# Substitutions in a minibinder against a DUF86 protein

The target was a DUF86 domain-containing protein from Gammaproteobacteria.

Target sequence: MTELQRRLQQAPWSRFEQRAAERTLQVLIESCIGLAKHWAKKETGMASNEALTAFNRLVEKGVIDKSTPWRKVIGLRNALVHDYLEVDPVIVHDVIAPDYHQALIEFARSGIKALG

Starting minibinder: MSRREREIRLRFIRQLKRLPRIAIDLADFMLAHQFDYIEDAPPDRRALARRIAEEESEEYREARRELIERLRALEEIEKALRRALR

All structures and binding effects here were predicted by computer, not measured in a laboratory.

## L26N and F29W

L26N and F29W, both in the binder's first helix, were computed to be highly favorable. L26 had packed against the target's S31, C32, L35, A108 and I112; asparagine gave up most of these but hydrogen-bonded to S31. Tryptophan kept the phenylalanine's contacts with target L35, I112 and L115, and its larger ring also reached H38. Either change may have driven the gain, and the design became the current lead.

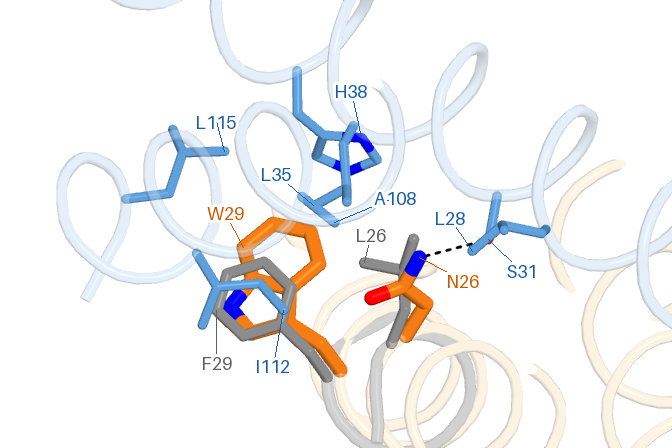
L26N and F29W near target S31, L35, H38 and I112, with old side chains gray, new ones orange and target residues blue. Throughout, dashed lines are the polar contacts of just the one model drawn; some don't hold up in repeat predictions, and the text doesn't count them.

## R9E, M30T, E66K and A73K

This design was a far poorer predicted binder, with no reliable placement on the target. The binder's R9 and E66 had formed salt bridges with target E17 and R23, so reversing both charges probably set up repulsion. Binder M30 had rested on target S31 and G34, and A73 on F16.

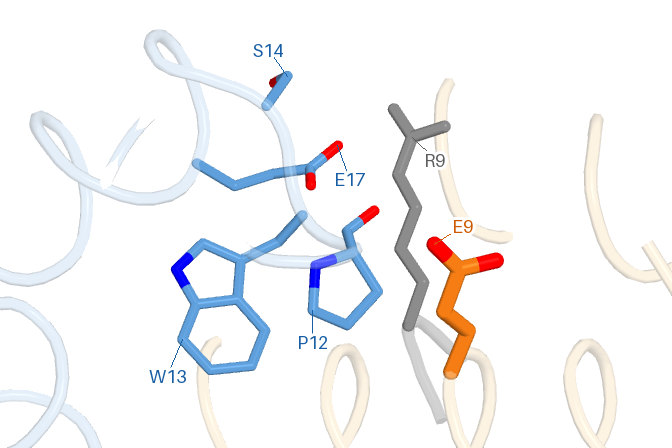
R9E laid onto the earlier pose, beside target W13 and E17.

## I13R and A23F

Together, I13R and A23F were predicted to be very harmful, and the model could not settle on a complex. Arginine might have suited target E17, which I13 had touched. The binder's small A23, however, had sat against target V27 and L28, where a ring may not fit.

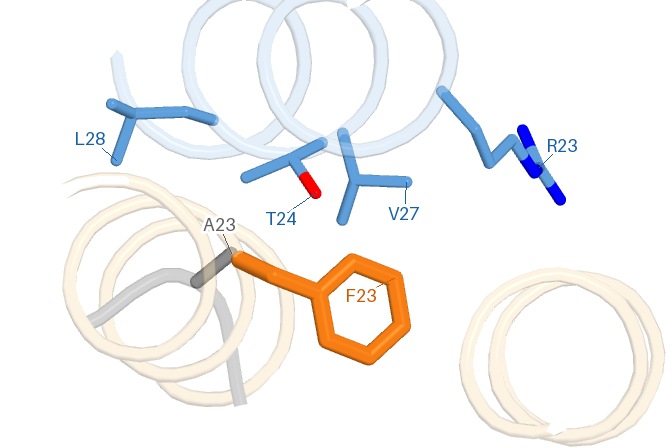
A23F overlaid on the earlier pose, near target V27 and L28.

## I13M, L19V, R70I and L74Q

These substitutions were computed to be strongly unfavorable, leaving the binding mode uncertain. Binder L19 had nestled among target L28, I96, H101 and I105, which a shorter valine might struggle to span. The others altered the binder's contact with target E17 (I13) and its second-helix contacts with F16 (R70 and L74).

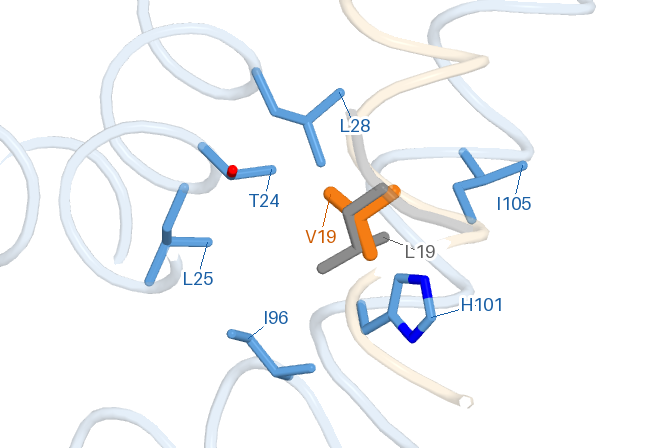
L19V among target L28, I96, H101 and I105.

## F12E and L16F

The F12E and L16F design was far inferior by the score. Binder F12 had lain against target W13, H93 and I96, whereas glutamate made no lasting contact, plausibly because a charge suits that largely nonpolar patch poorly. The new ring at 16 touched target A20 as well as A21, but the binder's R9 lost target W13 and its I13 lost E17.

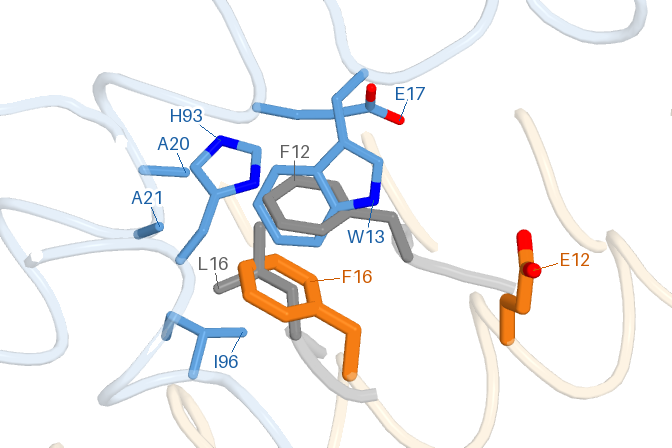
L16F and F12E with target W13, A20, A21, H93 and I96.

## I22W, A23Y, N26L and A73W

The prediction for this set was severely deleterious, and no dependable complex emerged. Three large rings replaced smaller side chains facing the target's L28 and I105 (binder 22), V27 and L28 (23), and F16 (73), suggesting crowding. Restoring leucine at 26 also removed the group that had hydrogen-bonded to target S31.

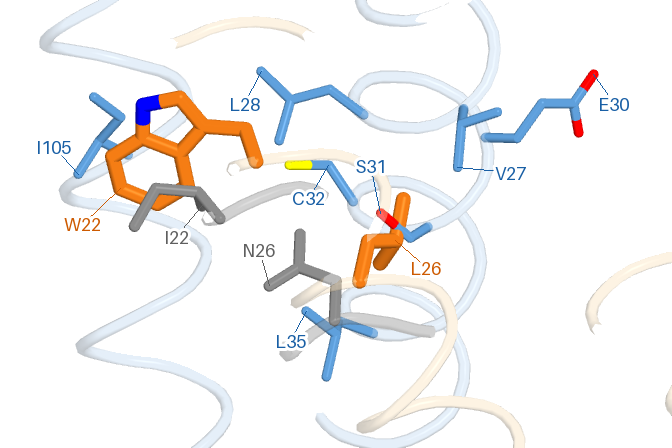
N26L and I22W superimposed on the earlier pose, near target L28, S31 and I105.

## Y37F, Y60F, A63V and E66S

These four made a much poorer predicted binder, whose position was unresolved. Hydroxyls were removed from binder Y37, beside target H38 and K41, and from Y60, beside S31. Valine added bulk near target V27, and serine could not keep the salt bridge to target R23. No single cause stood out.

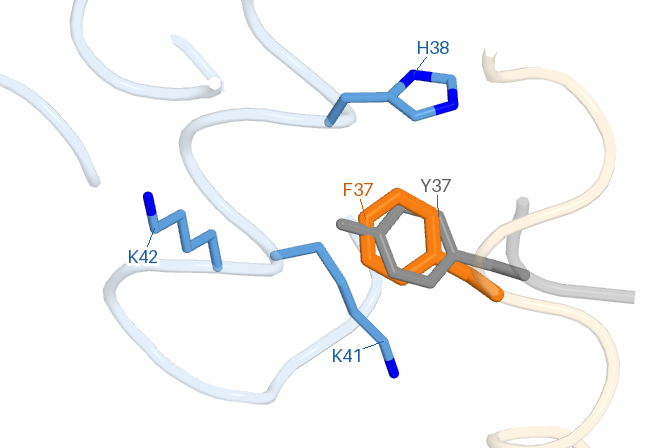
Y37F next to target H38 and K41.

## L16I, R18T, L19Y and R70Q

This combination was predicted to be very harmful. Binder residue 16 lost target A21 and only grazed E17, while threonine at 18 lost the arginine's faint contacts. Tyrosine at 19 touched target T24 and H101 but gave up L28, I96 and I105, and glutamine at 70 kept A20 but not F16. Thinner hydrophobic packing was a likely cause.

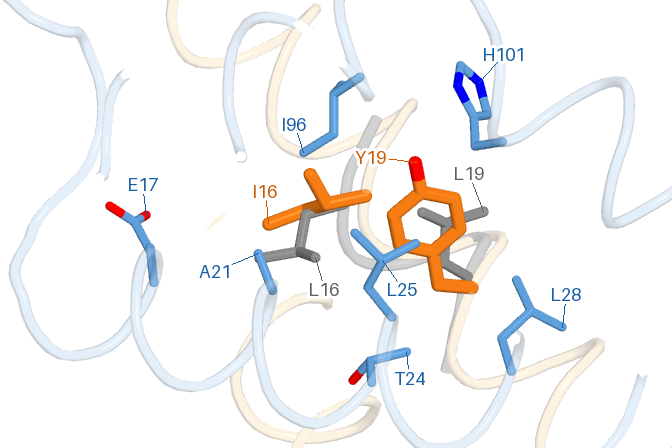
L19Y and L16I with target A21, T24, L28, I96 and H101.

## D40Q and E66W

D40Q with E66W was predicted to be roughly neutral, so the current lead stayed. The binder lost two salt bridges, from D40 to target K41 and from E66 to target R23. Tryptophan instead lay against target A20 and R23, while binder Q15 and R18 gained hydrogen bonds to H101 and Q102, perhaps compensating.

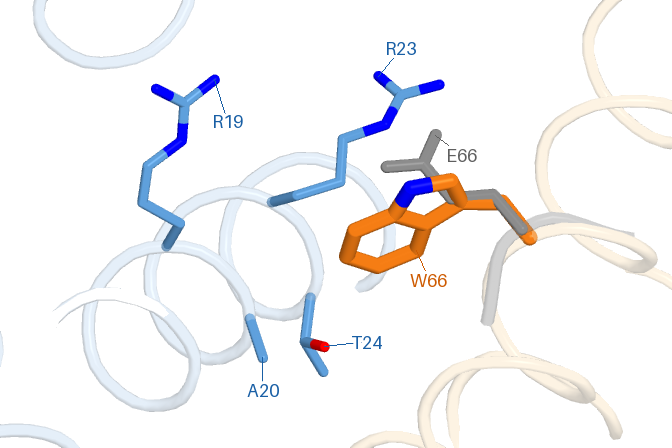
E66W beside target A20 and R23.

## I22T and E66H

The computed effect of I22T and E66H was unfavorable. Threonine still met target L28 and I105, though with less nonpolar surface. Histidine, unlike the earlier tryptophan, replaced the bridge to target R23 with no stable contact. Binder R9, F12 and I13 also lost contacts, hinting at a shifted first helix.

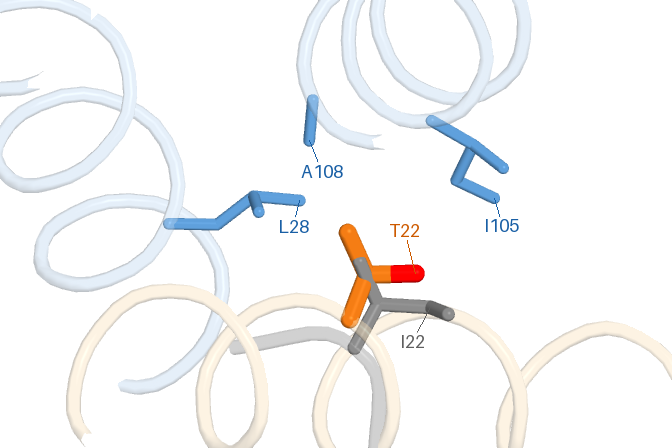
I22T near target L28, I105 and A108.

## L16V, R18D, A63L and E66A

By the score this design was greatly inferior, and its docking could not be trusted. It shortened binder L16 over target A21, reversed a charge near target H101, enlarged binder A63 beside target V27 and removed the acid paired with target R23. Any of these could have contributed.

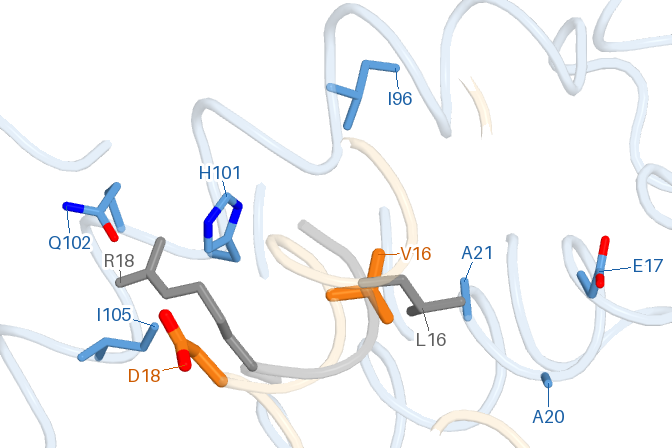
L16V and R18D with target A21, H101, Q102 and I105.

## Q15S, L19F, N26D and R70L

These substitutions were predicted to be strongly deleterious and gave no convincing complex. Phenylalanine may have fitted the hydrophobic site of binder L19 badly, while aspartate put a charge against target S31. Binder Q15 had only brushed target I96 and A97, and R70 had covered F16 and A20.

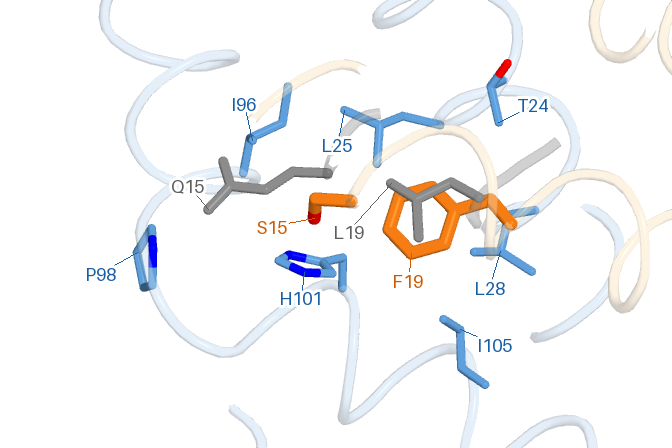
L19F and Q15S near target L28, I96, H101 and I105.

## M1R, F12T, L19F and H33F

This was a far poorer predicted binder, without a well-defined pose. Binder M1 and H33 had been marginal to the interface. Losing the F12 ring from target W13, H93 and I96, or enlarging binder L19, therefore seemed the likelier explanation.

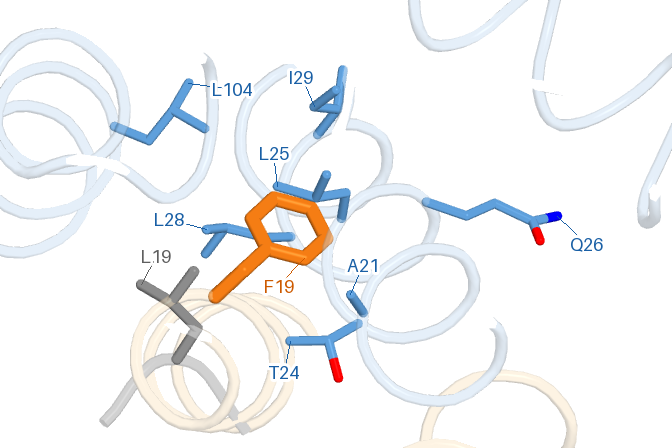
L19F placed on the earlier pose, near target T24, L25 and L28.

## N26A, W29F, R70Y and R82E

This set was computed to be unfavorable. Alanine at 26 lost the hydrogen bond to target S31, and phenylalanine at 29 lost target H38, which supported the value of the N26 and W29 pair without separating them. Tyrosine at 70 added contact with target R23, while binder residue 82 stayed off the interface.

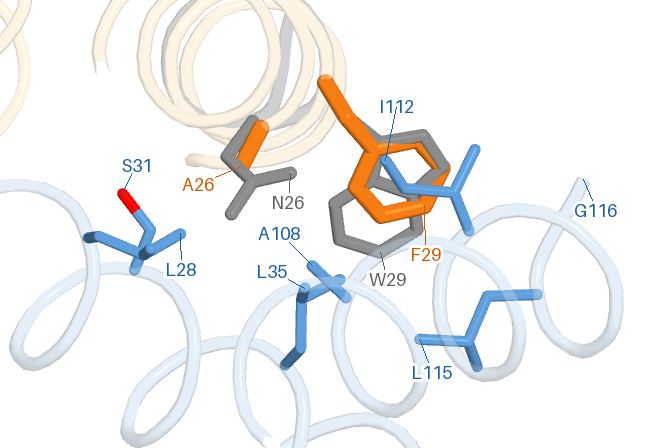
W29F and N26A with target S31, L35, I112 and L115.

## Q15L and N26M

Q15L and N26M were predicted to be harmful. Leucine only skimmed target I96. Methionine packed more widely than asparagine, against target S31, C32, L35 and A108, but lost the hydrogen bond. With W29 retained, this suggested that polar pairing at 26 mattered more than extra packing, although Q15L could share the blame.

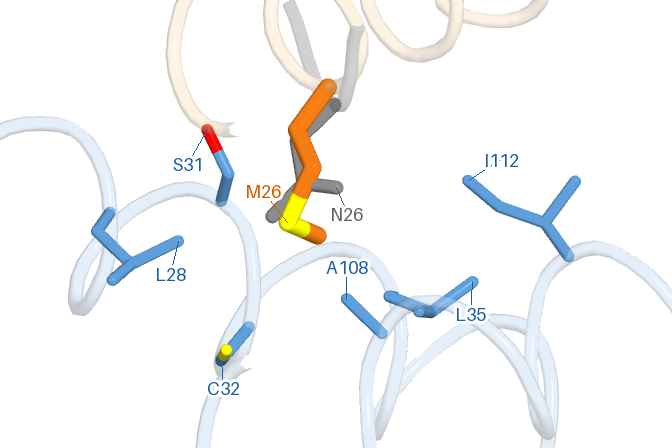
N26M among target S31, C32, L35 and A108.

## Q15R, P20I, Y37D and R70N

These four substitutions were predicted to be beneficial, and the design became the current lead. Where binder Q15 had made only glancing contact, arginine lay along target I96, A97 and H101 and hydrogen-bonded to the A97 backbone. Aspartate at 37 gave up target H38 but formed a salt bridge with K41.

Isoleucine at 20 kept target T24, and removing a proline may have steadied the first helix. Asparagine at 70 kept target F16 and A20, and binder W29 gained a hydrogen bond to the target's G116 backbone. No substitution could be credited alone.

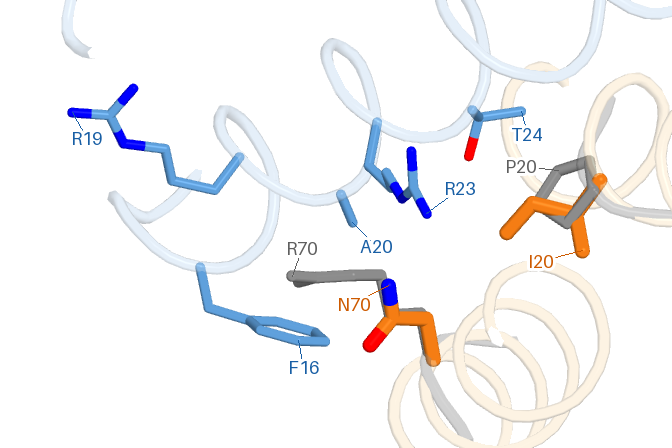
R70N and P20I near target F16, A20 and T24.

## R18D and M30N

The R18D and M30N design was a poorer predicted binder than the new lead. Binder R18 had rested on target H101 and I105, but the short aspartate held neither. Asparagine at 30 traded packing on target G34 and H38 for a hydrogen bond to the S31 backbone, and binder W29 lost its bond to G116.

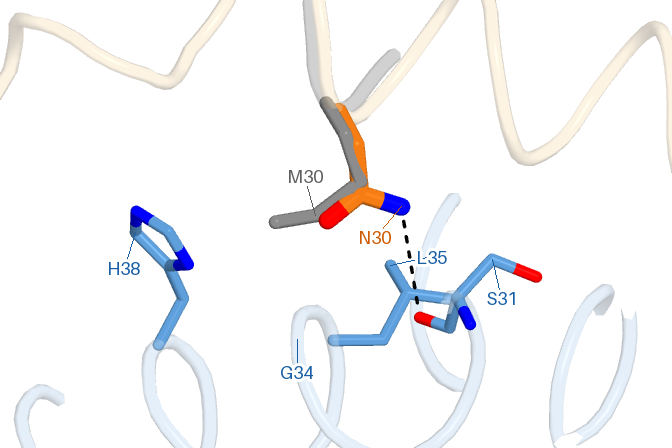
M30N beside target S31, G34 and H38.

## R18E, E39G, D40E and R86A

This group was predicted to be essentially harmless, but did not displace the lead. Glutamate at 18 hydrogen-bonded to target H101 and still touched I105, suggesting that reach mattered more than charge there. Binder E40 preserved the salt bridge to target K41, and positions 39 and 86 made no persistent contact.

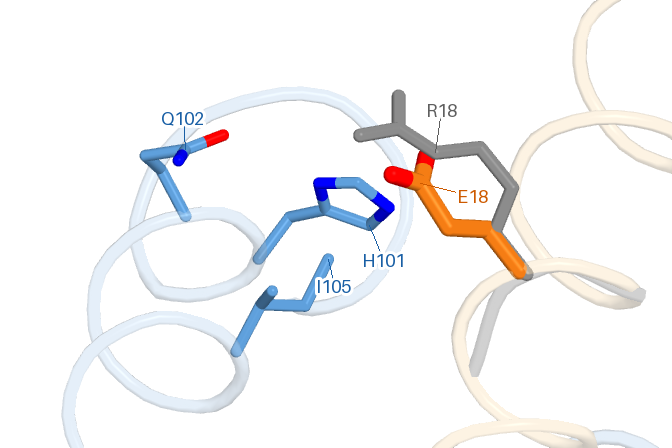
R18E with target H101, Q102 and I105.

## The final design

The best design carried Q15R, P20I, L26N, F29W, Y37D and R70N. It was a far better predicted binder than the start, with a confidently modelled interface.

Final sequence: MSRREREIRLRFIRRLKRLIRIAIDNADWMLAHQFDDIEDAPPDRRALARRIAEEESEEYREARRELIENLRALEEIEKALRRALR

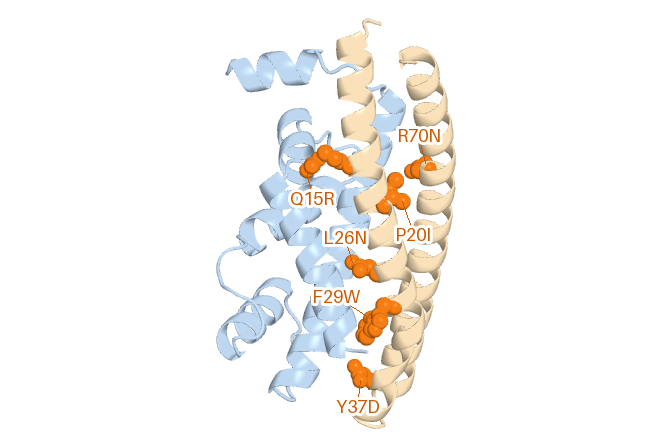
The final complex, with the target pale blue, the binder pale orange and side chains that differ from the start as orange spheres.

## What this target wants

The predictions favored a closely fitted hydrophobic face on the binder's first helix: F12 against target W13 and I96, L16 over A21, L19 and I22 on L28 and I105, a small A23, and W29 across L35, H38, I112 and L115. The second helix added cover for target F16 through N70, A73, L74 and I77, and for V27 through A63 and L67.

Favored polar partners were binder N26 for target S31, R15 for the A97 backbone, R9 for E17, and acids at 37 and 40 for K41. Position 18 seemed to need a long side chain, and 66 either glutamate or tryptophan against target R23.

The predictions argued against rings at binder 16, 19 and 23, replacing F12 or N26, and reversing the charges at 9 and 66 together. Because substitutions always came in groups, these preferences remain inferences.